A tyrosine stands midway along a β-strand of the target, a ubiquitin-like domain-containing protein from Pentapetalae, with a phenylalanine beside it pointing the opposite way. This strand, a neighbouring helix and part of the C-terminal tail form the site addressed here by a 121-residue nanobody. All structures and binding changes described are a computational model's predictions, not observations.

Target sequence: MSQSSRPNSPDDQTAMYIRVKRNKITYFVTCVPSETILQIKEKLQELIDQPVNDQRLILMPNREVLDDSKSLADQKVENDAVVALTLRKDDNEFEDVNITRPTDYSPSPDGGSNW

Starting nanobody, numbered sequentially rather than by an antibody scheme: QVQLVESGGGLVQAGGSLRLSCAASGFTSGILEMHWYRQAPGKEREWVAAIFAELDQRHYADSVKGRFTISRDNAKNTVYLQMNSLKPEDTAVYYCNVLARASPGIYASYWGQGTQVTVSA

Predicted structure:
């Protein structure tokens, strides 16, 4: 039974993106709201050569650690969300979040200047 | 592995010229856009110019049109900003930014360290 004020399923398959940030790099990861965090980590594994178990994704600014088994939608990860990436260190602990920001400045959203 | 290195900044008198360079290394392919931004002391970083790999399209902020020219040397993977008729208000740290396709479904934005341009009256 749905308690939503919008009974139809919103665009769970509508293309979106998230900004996965680590250091001076932003990855704009194309995805859909129904994807799980595990699936996002699998995409990143191929790109950055870091196994899924060594990745931790943290929704900013609230610093909520994202659960691998839940979807982006279930965890309220919306389009254009900022997600910090930290990697597991040699001592089995994760890095501290370090997403030092040059201000992302776009002259036009349609221009793709920071995308 | 990916690295952007800006150079060519310096001190110049108003009316003078400088040529900035941004050398991009570690990119195998997939550079889509190359941009220059600048940040003056106490101000927000602002966009200056862009060159798009597709069709070699070039765009400029109104404040620099007619004075600045962006260009690219594909063989060197380097973007240039030729700055003519410089004014004191052009004084800023200039940053290179590259947008590239990193893998299917993933794009990445990379920033350089910046190069200082100072235009004296």
């Amino acid at each position: 039974m749905s308690q939503s004020s919008r009974p139809n399923s919103p665009d769970d398959q509508t293309a979106m993106y998230i900004r996965v940030k680590r250091n001076k790099i932003t990855y704009f990861v194309t995805c859909v709201p129904s994807e799980t965090i595990l699936q996002i980590k699998e995409k990143l594994q191929e790109l950055i050569d870091q196994p899924v178990n060594d990745q931790r994704l943290i929704l900013m600014p609230n610093r909520e650690v994202l659960d691998d088994s839940k979807s982006l939608a279930d965890q309220k990860v919306e389009n254009d969300a900022v997600v910090a990436l930290t990697l597991r260190k040699d001592d089995n602990e994760f890095e501290d979040v370090n997403i030092t920001r040059p201000t992302d400045y776009s002259p036009s959203p349609d221009g793709g200047s920071n995308w | 592995q990916v690295q952007l290195v800006e150079s060519g900044g310096g001190l110049v008198q108003a009316g003078g010229s400088l040529r900035l360079s941004c050398a991009a290394s570690g990119f195998t392919s997939g550079i889509l856009e190359m941009h220059w931004y600048r940040q003056a002391p106490g101000k927000e970083r602002e966009w200056v110019a862009a060159i798009f790999a597709e069709l070699d399209q070039r765009h400029y902020a109104d404040s620099v049109k007619g004075r600045f020219t962006i260009s690219r040397d594909n063989a060197k993977n380097t973007v240039y900003l030729q700055m003519n008729s410089l004014k004191p208000e052009d004084t800023a740290v200039y940053y290179c930014n590259v947008l590239a396709r990193a893998s299917p479904g993933i794009y990445a934005s990379y920033w350089g360290q910046g190069t200082q341009v100072t235009v004296s009256a």

In the starting complex, the nanobody's CDR3 runs alongside the target strand, with Gly105, Tyr107 and Ser109 forming backbone hydrogen bonds to the target's Thr30, Phe28 and Thr26, respectively. Between them, the binder's Ile106 and Ala108 meet the target's Tyr27. Each design below makes one swap in the working design, the best so far, which is initially this starting sequence.

A102I, compared with the working design, is predicted to reduce affinity for the target. Ala102 of CDR3 rests against Leu47 in the target's helix, whereas the isoleucine variant has no reliable placement. Although both side chains are hydrophobic, the branched one may need more room than the helix allows.

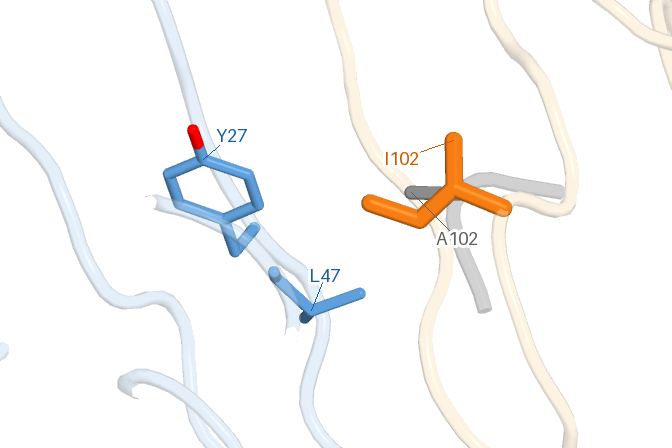
A102I near the target's Tyr27 and Leu47, with the old side chain in gray, the new one in orange and target residues in blue. Only one of the repeated predictions is pictured each time, with dashes for its possible hydrogen bonds; the text follows the consensus of the predictions, so the two can differ.

With A108S, predicted binding suffers. The methyl group of Ala108 lies against the target's Tyr27, and the serine variant cannot be positioned with confidence. A hydroxyl here would plausibly give up its water without finding a replacement partner.

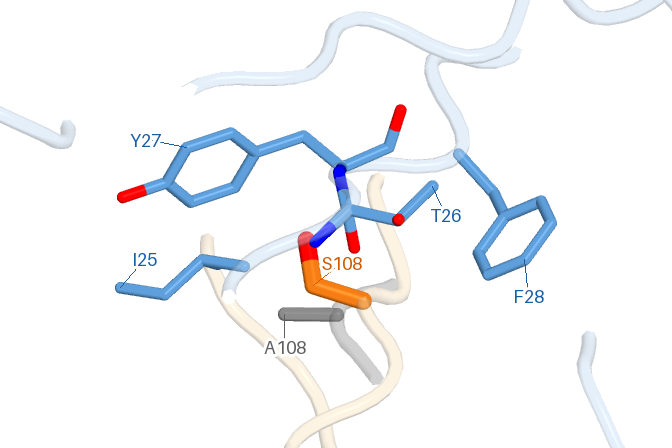
A108S overlaid on the earlier pose, beside target residues Ile25 to Phe28.

Relative to the working design, A108G is expected to bind much worse. Glycine removes the methyl that touches the target's Tyr27, and no dependable complex emerges. The lost contact and a more flexible backbone could both contribute.

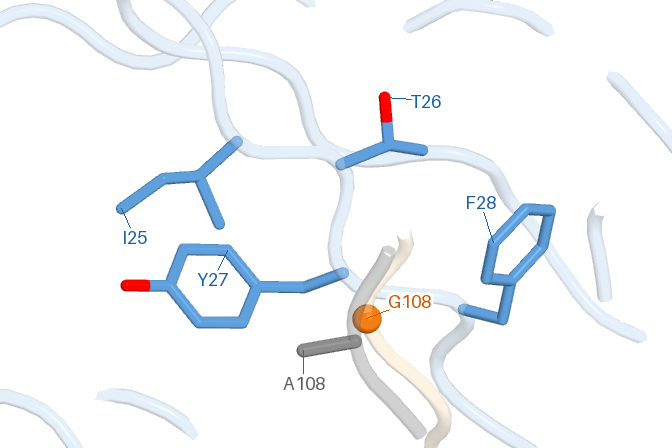
A108G superimposed on the earlier pose, with the target's Ile25 to Phe28.

S109W is predicted to reduce affinity sharply. Ser109 pairs its backbone with the target's Thr26 and lies against Phe28; with tryptophan, the binding mode becomes uncertain. The indole may be too bulky to fit while the two strands remain paired.

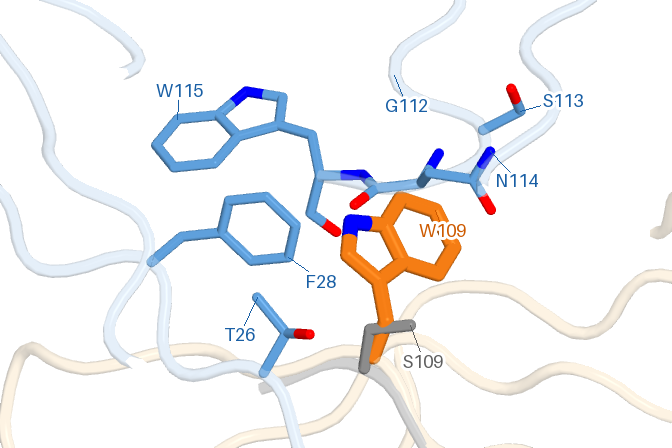
S109W placed on the earlier pose, near the target's Thr26, Phe28 and Trp115.

On substituting the same serine with aspartate, S109D, computed binding suffers severely. Again there is no trustworthy arrangement in which to trace the Thr26 and Phe28 contacts. Aspartate is fairly small, so bulk is unlikely to be the whole explanation: its charge may suit the target's phenyl ring poorly, and it is generally unfavorable in strands.

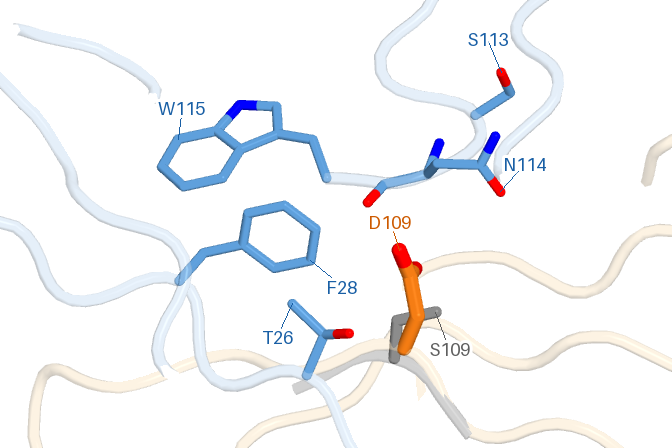
S109D overlaid on the earlier pose, with the target's Thr26, Phe28 and Ser113 to Trp115.

Against the working design, G105R is predicted to bind far worse. Gly105 hydrogen-bonds through its backbone to the target's Thr30, while the arginine variant finds no convincing orientation. Glycine may permit a close approach or a loop conformation that a long side chain disturbs.

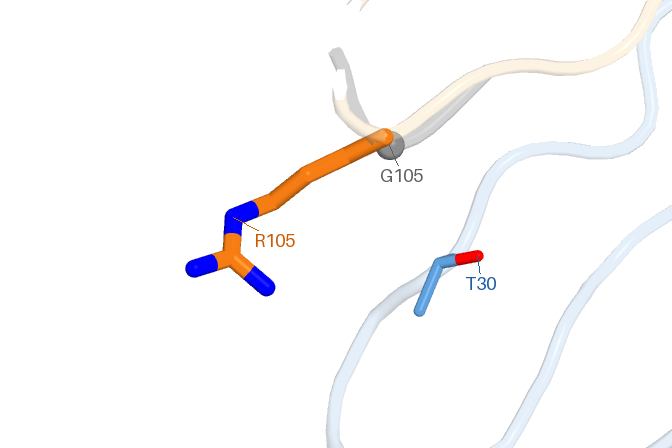
G105R beside the target's Thr30.

L99E is expected to lower affinity greatly. In this pose, Leu99 of CDR3 nestles against the target's Phe28 and Trp115. The glutamate variant cannot be placed reliably, perhaps because a carboxylate is a poor partner for those aromatic rings.

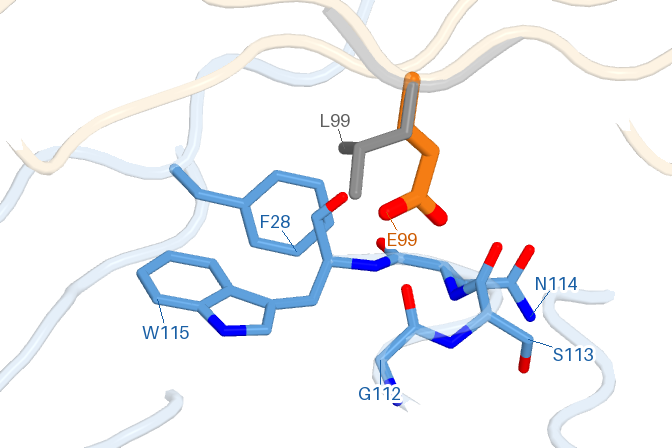
L99E superimposed on the earlier pose, near the target's Phe28 and Gly112 to Trp115.

For I106R, modelled binding deteriorates markedly. Ile106 reaches between the target's strand and helix, touching Tyr27, Val29, Lys43 and Leu47, and its replacement leaves no well-defined complex. Arginine would presumably bring positive charge into a largely hydrophobic recess already bordered by a lysine.

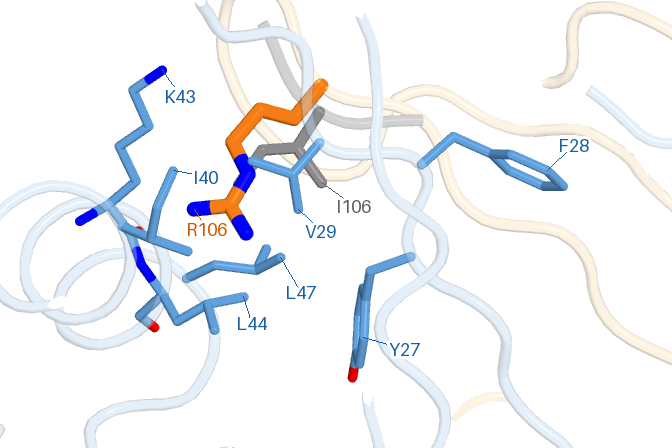
I106R placed on the earlier pose, among target residues including Tyr27, Val29, Lys43 and Leu47.

Relative to the working design, Y110A is predicted to bind better. Tyr110 leans on the target's Ile25, whereas alanine only grazes Ile25 and Lys24. The nanobody shifts, bringing its framework residue Gln113 against the target's Lys24 while giving up the contacts of its Trp47 with the target's Tyr105 and of its Leu99 with Phe28. Removing the ring may let this end of CDR3 settle more comfortably. The Y110A variant becomes the working design.

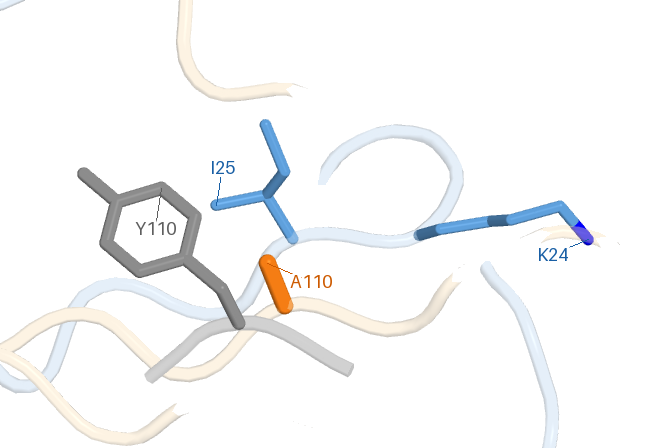
Y110A next to the target's Lys24 and Ile25.

Y107A, compared with this new working design, is predicted to weaken binding substantially. Tyr107 meets the target's Phe28 through both a backbone hydrogen bond and packing, and the alanine variant has no credible placement. Alanine could still form the bond, which suggests that the missing ring is responsible.

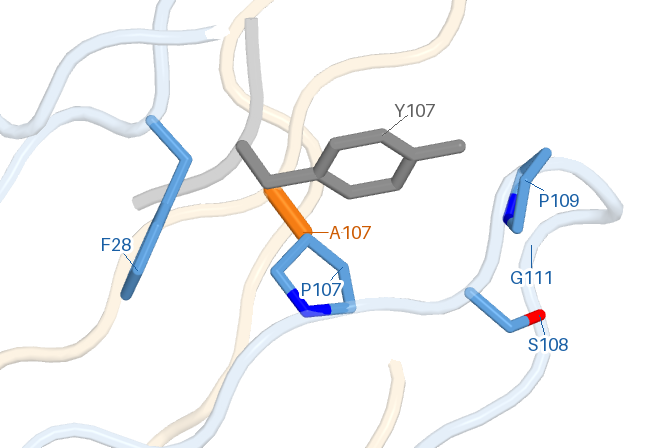
Y107A overlaid on the earlier pose, near the target's Phe28 and Pro107 to Pro109.

In the case of G105I, predicted binding suffers. Isoleucine keeps glycine's hydrogen bonds to the target's Thr30 and adds a contact with Lys43, while a shift in pose brings the binder's Val2 against the target's Ile25. These added contacts do not explain the decline, but together with the arginine result it suggests that the loop is best served by having no side chain here.

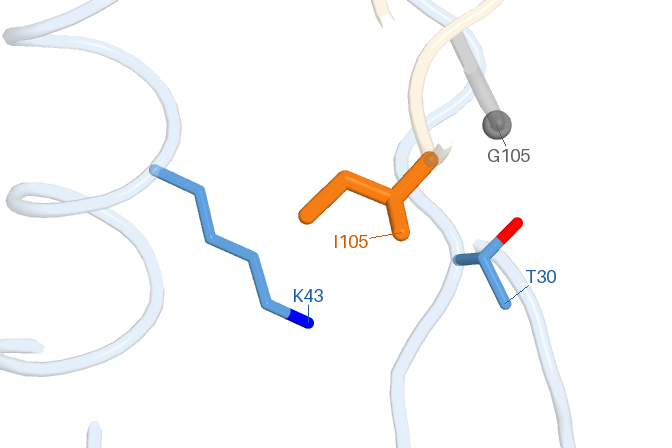
G105I with the target's Thr30 and Lys43.

F52Y is expected to bind about as well as the working design. Phe52, in CDR2, has no persistent contact with the target, and tyrosine merely brushes Ser108 in its tail. Elsewhere, the binder's Tyr37 gains a contact with the target's Trp115. These peripheral changes appear to count for little, and phenylalanine is retained.

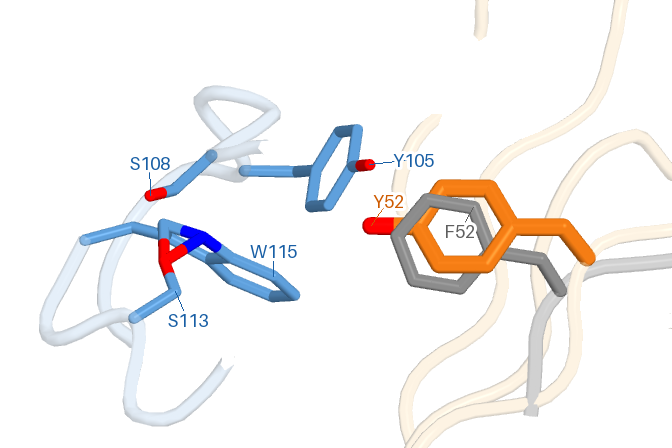
F52Y near the target's Tyr105, Ser108, Ser113 and Trp115.

H59I is predicted to reduce affinity. His59, also in CDR2, does not engage the target consistently, whereas isoleucine lies against Tyr17 and Thr30 in an altered pose. The new contacts alone cannot account for the loss, though the repositioning that accompanies them may carry a cost.

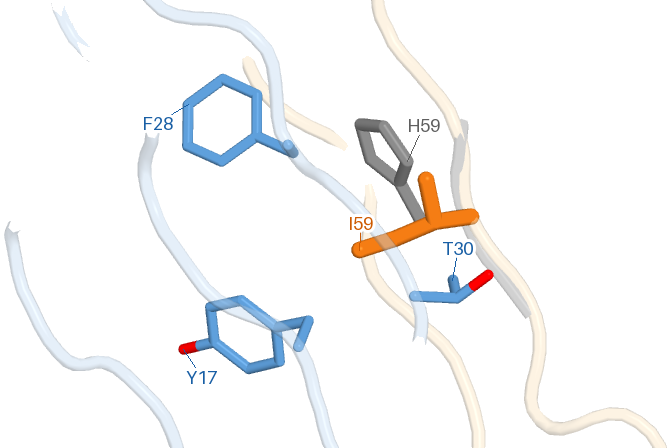
H59I near the target's Tyr17, Phe28 and Thr30, with the old binder superimposed on the new pose.

As for A53L, computed binding is essentially unaffected. Neither alanine nor leucine at this CDR2 position makes lasting contact with the target, so the extra hydrophobic surface seemingly has nothing to cover. The swap is not carried forward.

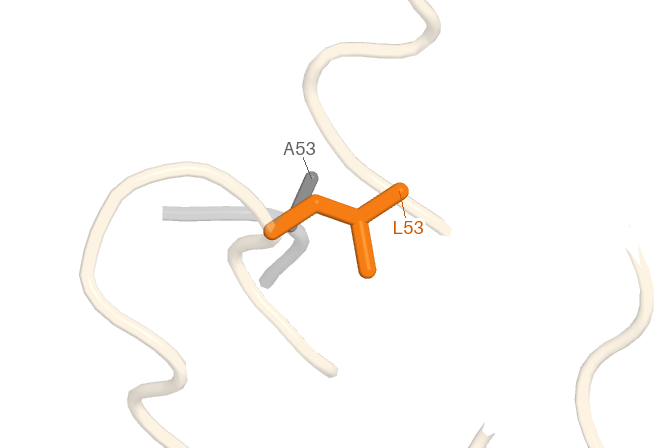
A53L, with no target residue close enough to be drawn.

A108S, now made in the working design that carries Y110A, is predicted to bind far worse. Alanine still touches the target's Tyr27 in this background, and serine once more leaves the complex poorly defined. The shift in pose has apparently made this spot no more hospitable to a hydroxyl.

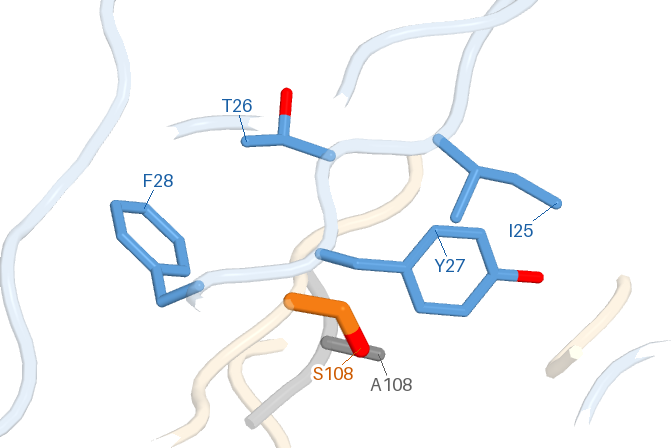
A108S superimposed on the working design's pose, alongside the target's Ile25 to Phe28.

S109H is expected to lower affinity for the target. Histidine preserves serine's backbone bond to the target's Thr26 and adds contacts with Phe28, Asp104 and Tyr105. However, the binder's Tyr107 no longer lies against Phe28, and its Gln113 leaves Lys24. As with tryptophan and aspartate, a side chain larger than serine seems to disturb more than it supplies.

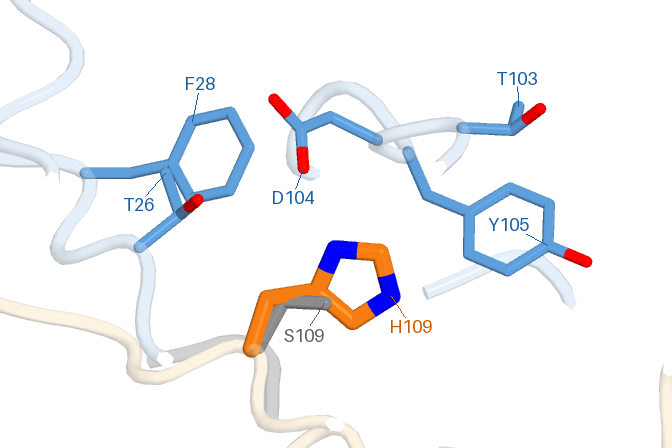
S109H among the target's Thr26, Phe28 and Thr103 to Tyr105.

With L99K, predicted binding improves. Leu99 by now only skims the target's Tyr105, and lysine has no regular target contact. The pose shifts, and the binder's Tyr107 loses its packing against Phe28, so the contacts do not explain the gain. Lysine may simply suit a position that has become exposed, whereas glutamate was tried while leucine still met the target's aromatic rings. The working design now carries Y110A + L99K.

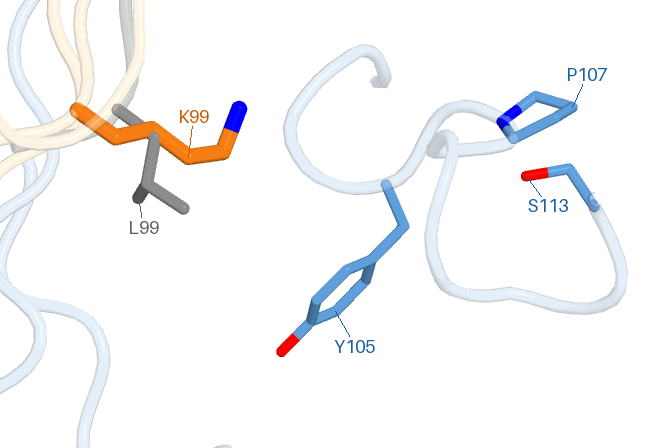
L99K near the target's Tyr105, Pro107 and Ser113.

Relative to this working design, Y107A is expected to bind much worse. Tyrosine's only steady link to the target is now the backbone bond to Phe28, which alanine keeps while also touching Trp115. The penalty is therefore not evident from the contacts; the ring may support the shape of CDR3 or favor its extended backbone.

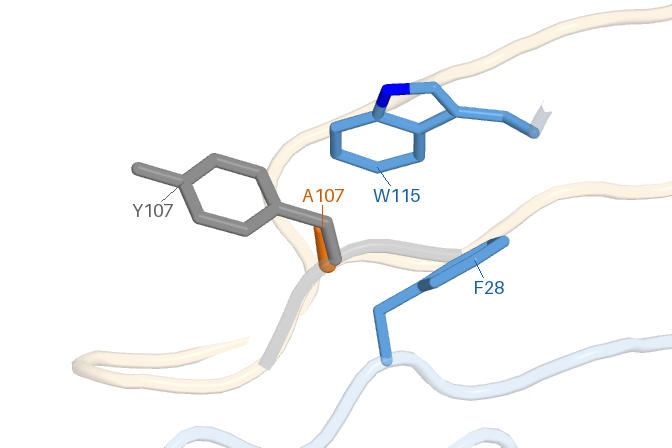
Y107A with the target's Phe28 and Trp115.

A110Y, which restores the original tyrosine, is predicted to reduce affinity considerably. Alanine's faint contacts with the target's Lys24 and Ile25 give way to firmer packing on Ile25, and the nanobody moves again. With either leucine or lysine at binder position 99, then, the smaller residue is favored, possibly because the ring keeps the nanobody from a better seating.

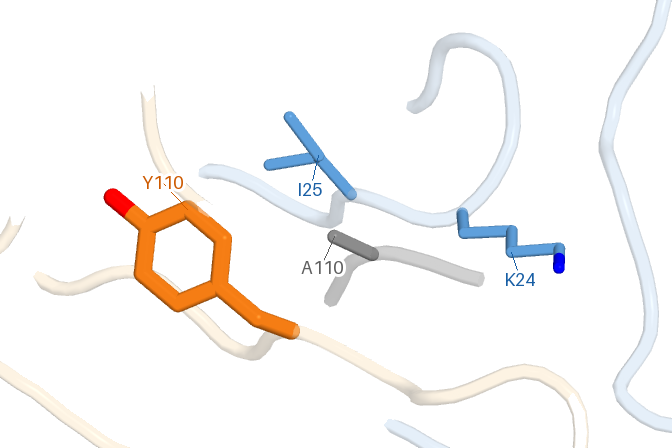
A110Y beside the target's Lys24 and Ile25.

The best design overall is Y110A + L99K, which is predicted to bind far better than the starting nanobody, although its modelled interface is only moderately certain.

Final sequence: QVQLVESGGGLVQAGGSLRLSCAASGFTSGILEMHWYRQAPGKEREWVAAIFAELDQRHYADSVKGRFTISRDNAKNTVYLQMNSLKPEDTAVYYCNVKARASPGIYASAWGQGTQVTVSA

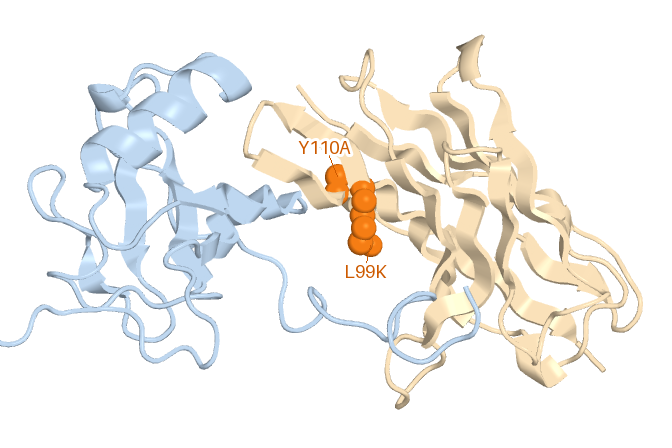
The whole final complex, with the target in pale blue, the binder in pale orange and the side chains that differ from the start as orange spheres.

For this target, the predictions favor a binder that pairs with its strand. Backbone hydrogen bonds from the binder's Gly105, Tyr107, Ser109 and Trp111 to the target's Thr30, Phe28, Thr26 and Lys24 form the spine of the final interface. Hydrophobic side chains complete it: Ile106 against the target's Tyr27, Val29 and Leu47, Ala108 against Tyr27, and Ala102 against Leu47. At the margins, the framework's Val2 and Gln113 meet the target's Ile25 and Lys24, while its Tyr37 and Trp47 meet Ser106 and Pro109 in the tail.

Among the residues tried, the preferred binder has glycine at 105, a branched hydrophobe at 106, the tyrosine ring at 107, serine at 109 and alanine at 102, 108 and 110. Lysine is favored at 99 once that position has left the target's aromatic rings, and the CDR2 swaps offer no predicted gain. What the predictions discourage is charge against the hydrophobic surface, a hydroxyl or glycine at 108, and extra bulk along the paired strand, even when that bulk adds contacts.